The target was the endoribonuclease YbeY from Alphaproteobacteria.

Target sequence: MIEIEVEDEAWRAIGAVEAVVERAAQAALGTVEGDIVVLLTDDAAVAEINGRFRDKDRPTNVLSFPAPDSARPHLGDLILASGVCAVEAAAQGKALADHLTHLTVHGVLHLLGRDHEDDAEAEAMEAEERTILAALGVADPYALEPD

Starting nanobody, numbered sequentially along the chain: QVQLVESGGGLVQAGGSLRLSCAASGRTISSYTMGWFRQAQGKEREFVATIGSSNGATYYTNSVKGRFTISRDDATNTVYLQMNSLKPEDTAIYYCAATERRGGIRLYRPGKYDYWGQGTQVTVSS

In silico complex, binder last:
Amino acid sequence: MIEIEVEDEAWRAIGAVEAVVERAAQAALGTVEGDIVVLLTDDAAVAEINGRFRDKDRPTNVLSFPAPDSARPHLGDLILASGVCAVEAAAQGKALADHLTHLTVHGVLHLLGRDHEDDAEAEAMEAEERTILAALGVADPYALEPD
Amino acid sequence: QVQLVESGGGLVQAGGSLRLSCAASGRTISSYTMGWFRQAQGKEREFVATIGSSNGATYYTNSVKGRFTISRDDATNTVYLQMNSLKPEDTAIYYCAATERRGGIRLYRPGKYDYWGQGTQVTVSS
Repeated sequence: MIEIEVEDEAWRAIGAVEAVVERAAQAALGTVEGDIVVLLTDDAAVAEINGRFRDKDRPTNVLSFPAPDSARPHLGDLILASGVCAVEAAAQGKALADHLTHLTVHGVLHLLGRDHEDDAEAEAMEAEERTILAALGVADPYALEPD
Repeated sequence: QVQLVESGGGLVQAGGSLRLSCAASGRTISSYTMGWFRQAQGKEREFVATIGSSNGATYYTNSVKGRFTISRDDATNTVYLQMNSLKPEDTAIYYCAATERRGGIRLYRPGKYDYWGQGTQVTVSS
């Protein structure tokens, strides 16, 4: 079950934003059963959550909080920052909905235990993301600029 | 309507333990996410811990991780906060809260909760 809470009205610039997130999350889950909570919020809320629960000072577009196995069927939480995501989408020349789709897929793969600590893990995760995004009709976010 | 009543507060020496209880009435809490918040004198109410419905996620503020445990007993309609290794900075009024929202980290904010208890005082002496 994908529960989505929209806390910042800026996300409403995407039509049916909850449906976009649900479709992306479900595609990344595949046949895995479980519950995910997705919070679509602003940059200040993301910074507060990151400081309160992660004790980190890194800027971020999406936070992934994997749940421990004892909390099954709850898989974890995703929290997305509207301002950071909008700036990134504009800088990359892509629709905010496509960027949100990518970040949701990325976040769910983290909840499922994927990591990108080394080059091999990063390449495997990116390959998995490309496959999922292609099925969703979203352009490859890792493509080199065409000639 | 859900009514929440906290109990188990009191005076305890630093390093000691207390167990807070939150008895719910009016409705069963089995479908509710429950939380504990605290308010020290002169400060805003702050998040302590939350627990989703049965088998739901637990989340703790960093300052209490490893020392406090939130639990629930749906058969007795009660939520608990076990507080170990208490410090003077844990001194506060502790509040129980409930919401129908699915458990998750977003529930660190008091505004996400619909029902509140009246609080129980915890005082930790040095």

All structures and effects on binding described here were computed, not measured in a laboratory.

The first mutant combined p.Arg102Leu and p.Gly103Tyr in the binder's CDR3. Arg102 had lain against the target's Met1 and Val37, formed salt bridges with Glu3 and Asp35, and hydrogen-bonded to Glu3 through its backbone. Gly103 had only grazed the target's Val37, His74 and Asp77. The pair was predicted to weaken binding greatly, and the starting design remained the running best. No reliable binding arrangement emerged, so the contacts could not explain the result.

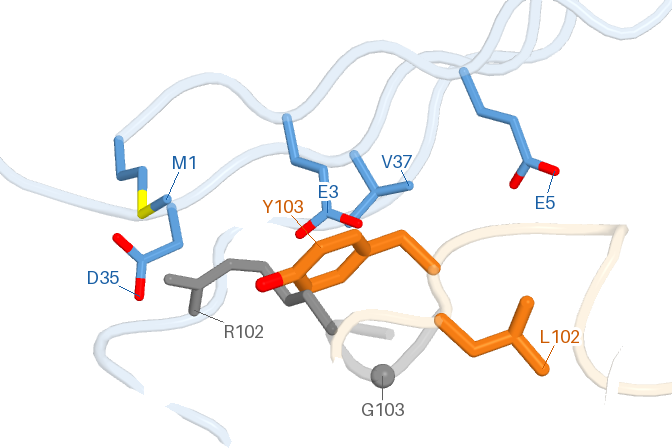
The p.Arg102Leu and p.Gly103Tyr mutant overlaid on the earlier pose near target Met1, Glu3, Asp35 and Val37, with old side chains gray, new ones orange and target residues blue. Each close-up shows one of several predicted models, with close polar atoms joined by dashes; a bond that most other predictions lack is treated as absent in the text.

Next came p.Ala57Ile in CDR2, where alanine had rested on the target's His74, together with p.Gly103Ala. Predicted affinity was essentially unchanged, and neither substitution was kept. Ile57 reached the target's Ala71 as well as His74, while Ala103 made only glancing contact. The added hydrocarbon apparently fitted without contributing much.

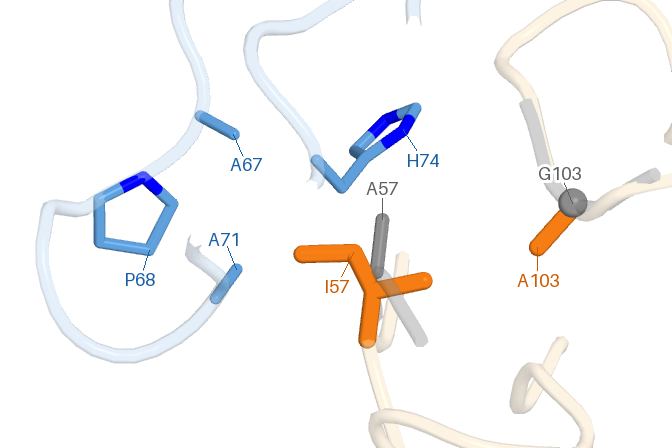
Substitutions p.Ala57Ile and p.Gly103Ala, with target Ala71 and His74.

The substitution p.Ile105Trp enlarged a CDR3 residue that had nestled against the target's Phe53, Phe65, Asp77 and Ile79, with a backbone hydrogen bond to Asp77. A large predicted loss followed. The mutant could not be placed on the target with confidence, plausibly because the broad indole ring did not fit the largely hydrophobic space that held isoleucine.

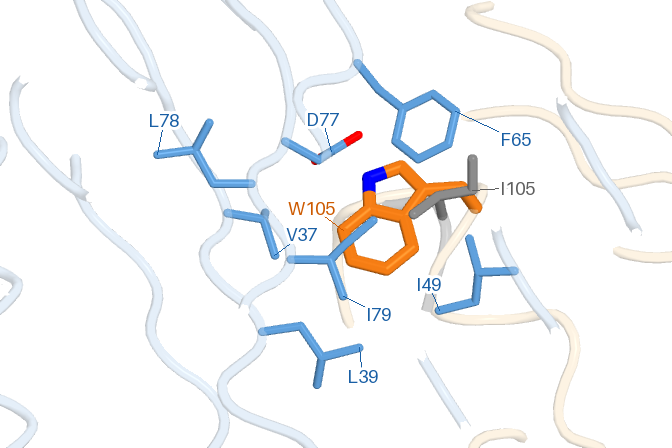
Substitution p.Ile105Trp, with target Phe65, Asp77 and Ile79.

Another mutant paired p.Ser53Arg, at a CDR2 position without lasting target contact, with p.Gly103Tyr, at the glycine that skirted the target's His74. It came out ahead in the prediction and became the running best. Arg53 found no stable partner, but Tyr103 settled against His74. The binder's Ala57 moved from His74 to the target's Ala71, its Tyr59 lost a hydrogen bond to His74, and its Phe47 left the target's Phe53. The new aromatic contact may have helped, as may extra positive charge near an acidic target, but the two effects could not be separated.

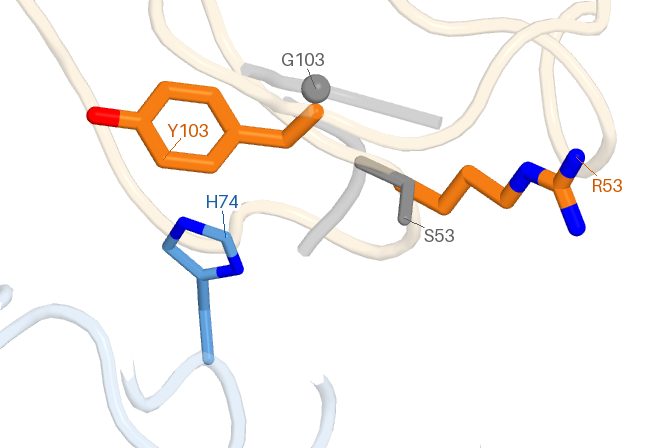
Substitutions p.Gly103Tyr and p.Ser53Arg, with target His74.

In CDR3, p.Ile105Thr was then combined with p.Tyr108Arg. Ile105 had occupied the patch around the target's Phe65 and Ile79, while Tyr108 had hydrogen-bonded to Glu48 and leaned on Ile49, Arg52 and Phe53 in a target helix. Predicted affinity decreased sharply, and the placement became uncertain. Threonine would bring a hydroxyl into nonpolar surroundings, and arginine a like charge near the target's Arg52. Either could have been responsible.

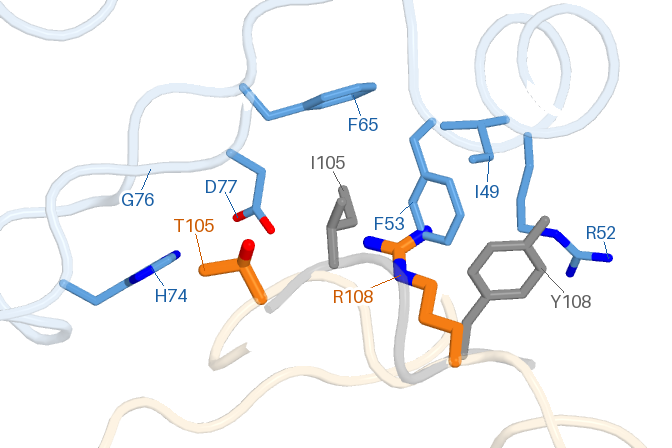
The p.Ile105Thr and p.Tyr108Arg mutant overlaid on the earlier pose near target Ile49, Arg52, Phe53 and Phe65.

The substitutions p.Arg102Trp and p.Arg109Gly replaced two CDR3 arginines, the former paired with the target's Glu3 and Asp35 and the latter with Glu7. This mutant badly underperformed in silico and yielded no dependable complex. Tryptophan's bulk, the loss of the Glu7 salt bridge or a loop loosened by glycine might each have contributed.

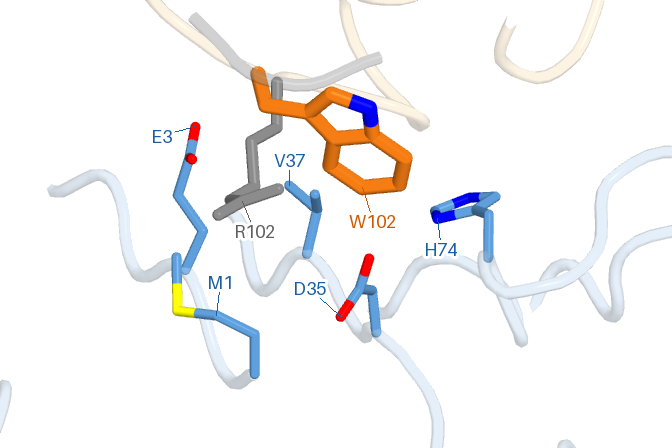
Substitution p.Arg102Trp overlaid on the earlier pose near target Met1, Glu3, Asp35 and Val37.

In CDR2, p.Tyr59Leu altered a residue that by then rested on the target's Phe53. The substitution was predicted to strengthen binding and joined the running best. Leu59 touched the same phenylalanine, so the contacts alone did not account for the gain. With the earlier hydrogen bond to the target's His74 already gone, a compact nonpolar side chain may simply have fitted better.

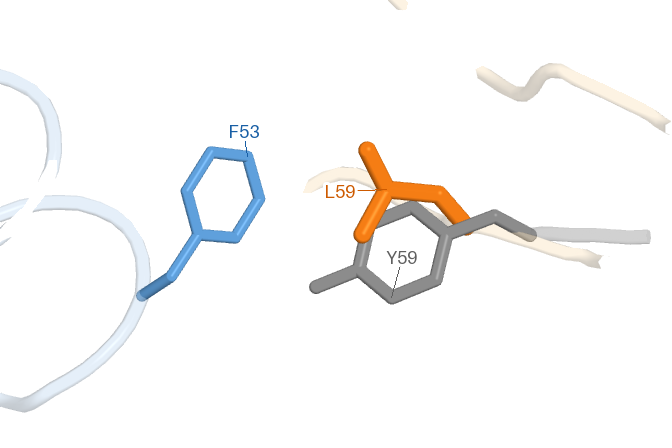
Substitution p.Tyr59Leu, with target Phe53.

The following mutant carried p.Ile105Pro and p.Arg106Asn. Ile105 had supplied hydrophobic packing and the backbone bond to the target's Asp77, while Arg106 had stretched over the target's Val37 and Leu39 and formed salt bridges with Glu3 and Glu5. It fell far behind in the prediction, without a trustworthy binding geometry. Proline lacks a backbone amide hydrogen and asparagine is short and neutral, so both substitutions could have removed important interactions.

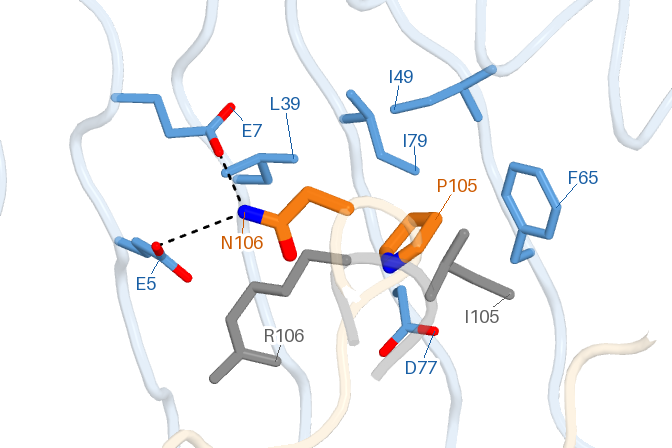
Substitutions p.Ile105Pro and p.Arg106Asn, with target Glu5, Leu39, Phe65 and Asp77.

With p.Arg101His, a CDR3 arginine that had formed a salt bridge to the target's Glu5 was changed alone. The result was a predicted loss. His101 merely brushed the target's Glu3, and the binder's Tyr108 lost its hydrogen bond to Glu48. New contacts elsewhere, including one between the binder's Asn55 and the target's Ala71, did not compensate. Histidine, shorter and mostly uncharged, probably could not replace the ion pair.

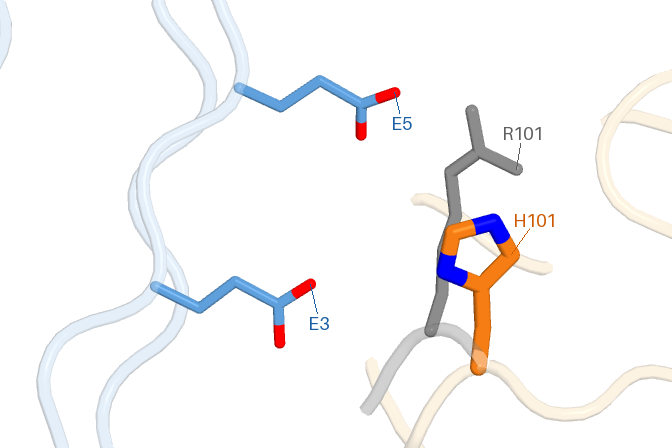
Substitution p.Arg101His, with target Glu3 and Glu5.

Then p.Arg102Leu was joined with p.Tyr108His. Arg102 had touched the target's Met1 and bridged to Glu3 and Asp35, and Tyr108 had lain along the target helix with its hydrogen bond to Glu48. This mutant outperformed the running best in silico and replaced it. Leu102 gave up the salt bridges but kept the backbone bond to Glu3 and packed against Met1, Glu3, Asp35 and Val37. His108 preserved tyrosine's contacts with a smaller polar ring. Neither could be credited alone, but positive charge at binder position 102 appeared dispensable. Leu102 and Tyr103, unfavorable together in the first mutant, now coexisted, suggesting that their effect depended on the other substitutions present.

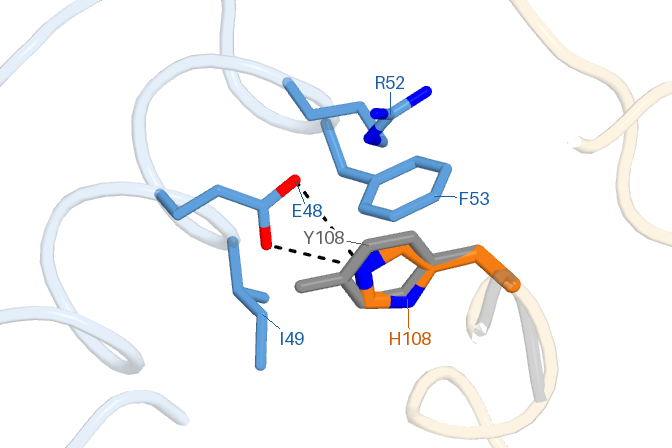
Substitution p.Tyr108His, with target Glu48, Ile49, Arg52 and Phe53.

The single substitution p.Arg106His changed the arginine that had crossed the target's Val37 and Leu39 and paired with Glu3 and Glu5. Predicted affinity decreased steeply. His106 still touched Val37 and Leu39 and also lay against Glu5, but the salt bridges were gone, and the binder's Lys112 no longer packed on Glu5. Covering this surface seemed insufficient without a positive charge for the glutamates.

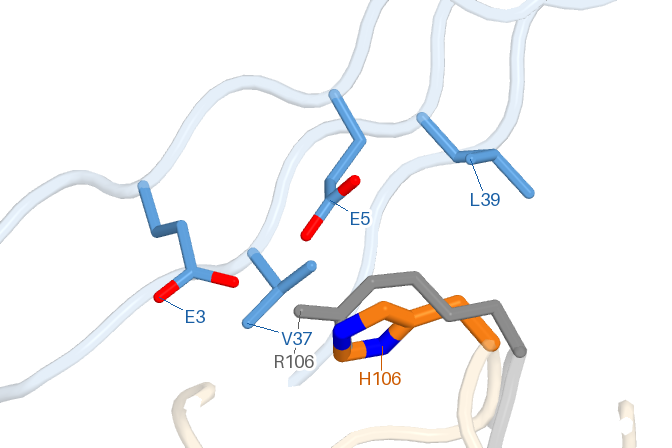
Substitution p.Arg106His, with target Glu3, Glu5, Val37 and Leu39.

The next mutant brought together p.Leu59Phe, at the leucine resting on the target's Phe53, and p.Gly104Ile, at a CDR3 glycine in faint contact with the target's His74 and Asp77. It was predicted to weaken binding severely, and no convincing complex was obtained. Since binder position 59 had previously accommodated a ring, the likelier cause was Ile104, which may have lacked room or prevented a backbone shape available to glycine.

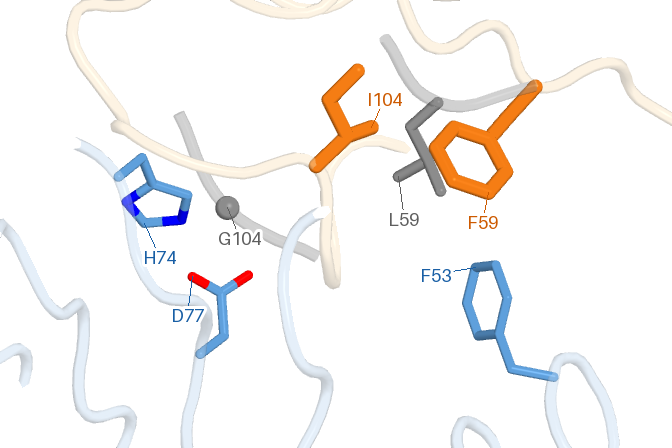
Substitutions p.Gly104Ile and p.Leu59Phe, with target Phe53, His74 and Asp77.

The substitution p.Ser54Thr, at a CDR2 serine just within reach of the target's Ser70 and Arg72, accompanied p.Arg106Tyr, at the arginine bridging Glu3 and Glu5. The mutant came out far behind in the prediction. Thr54 remained peripheral, while Tyr106 hydrogen-bonded to Glu5 and covered the target's Val37 and Leu39. A neutral hydrogen bond was probably a poor exchange for the salt bridges, in keeping with the histidine result.

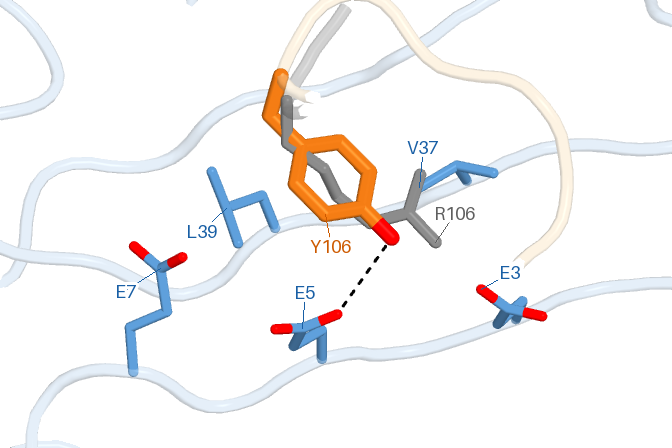
Substitution p.Arg106Tyr, with target Glu3, Glu5, Val37 and Leu39.

Adjacent CDR3 residues were changed by p.Tyr103Asp and p.Gly104Arg. Tyr103 had rested on the target's His74, and Gly104 had skimmed His74 and Asp77. There was a heavy predicted loss, with no well-defined placement on the target. Aspartate would remove the aromatic contact and add negative charge near an acidic surface, while arginine might crowd the space left by glycine. Their shares remained unresolved.

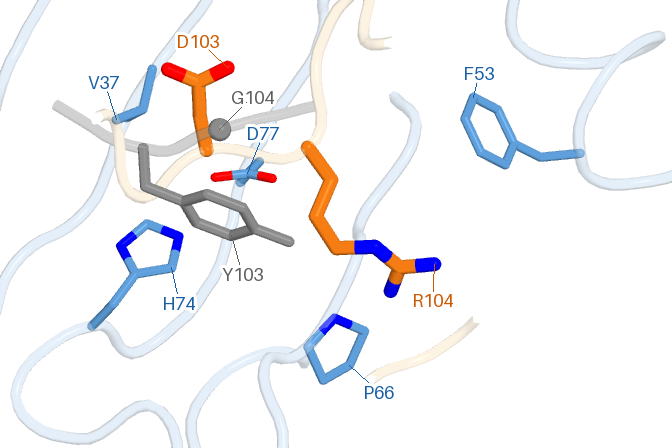
Substitutions p.Tyr103Asp and p.Gly104Arg, with target His74 and Asp77.

A further mutant combined p.Ala57Met, at the alanine touching the target's Ala71, with p.Lys112Glu, at a CDR3 lysine that had formed salt bridges with Glu5 and Glu7. It underperformed by a wide margin in silico. Met57 kept the Ala71 contact, but Glu112 placed a negative charge close to Glu5, and the binder's Leu102 lost its hold on the target's Met1 and Glu3. Repulsion in place of attraction was the likeliest explanation, although the charge reversal was not tested alone.

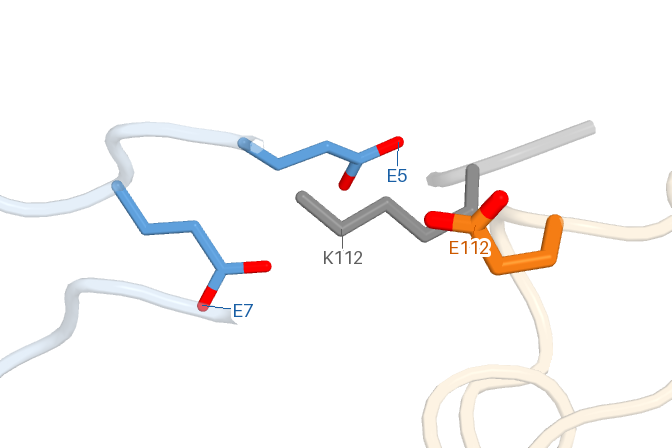
Substitution p.Lys112Glu, with target Glu5 and Glu7.

The substitution p.Gly56Glu, at a CDR2 glycine on the fringe of the target's Ser70 and Ala71, was paired with p.Arg106Tyr, again replacing the partner of Glu3 and Glu5. Predicted affinity decreased greatly. Glu56 lay against Ser70, and Tyr106 kept its packing on the target's Val37 and Leu39, this time hydrogen-bonding to Glu3. The missing salt bridges were again the probable cause, though the added acid may have contributed.

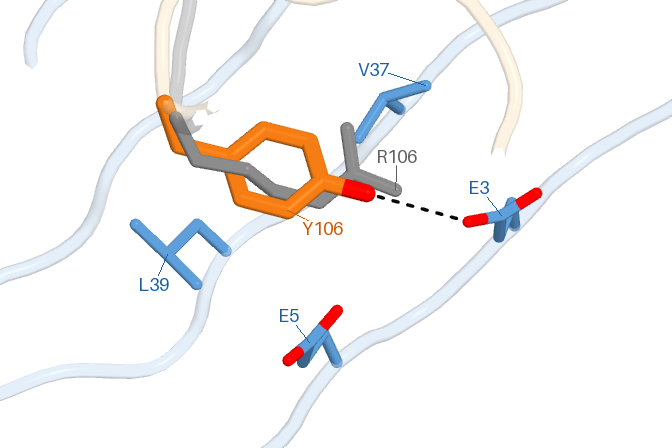
Substitution p.Arg106Tyr, with target Glu3, Glu5, Val37 and Leu39.

The best design overall carried p.Ser53Arg, p.Tyr59Leu, p.Arg102Leu, p.Gly103Tyr and p.Tyr108His. It came out far ahead of the starting nanobody in the prediction, with a confidently modelled interface.

Its sequence was: QVQLVESGGGLVQAGGSLRLSCAASGRTISSYTMGWFRQAQGKEREFVATIGRSNGATLYTNSVKGRFTISRDDATNTVYLQMNSLKPEDTAIYYCAATERLYGIRLHRPGKYDYWGQGTQVTVSS

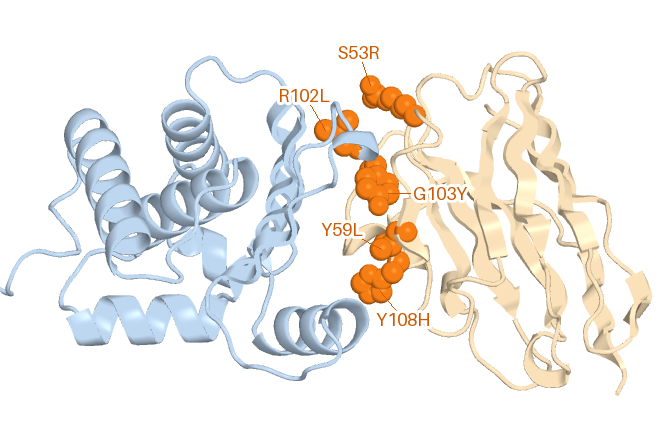
The whole final complex, with the target pale blue, the binder pale orange and side chains differing from the start as orange spheres.

The predictions favored a binder whose CDR3 met the target's acidic Glu3, Glu5 and Glu7 with long, positive side chains: Arg101, Arg106, Arg109 and Lys112. The evidence was firmest for Arg106 and Arg101, each changed alone. They also favored a medium-sized aliphatic residue, Ile105, against the target's Phe53, Phe65 and Ile79, with its backbone free to bond to Asp77. Around these anchors, the preferred binder had a hydrogen-bonding ring at 108 for the target's Glu48 and its helix, leucine at 59 for Phe53, tyrosine at 103 for His74 and, in this background, leucine at 102 for Met1 and Val37. The changes to avoid, by these predictions, were neutral or acidic replacements facing the target's Glu5, tryptophan at binder position 105 and, on less direct evidence, threonine or proline there or a bulky replacement for the binder's Gly104.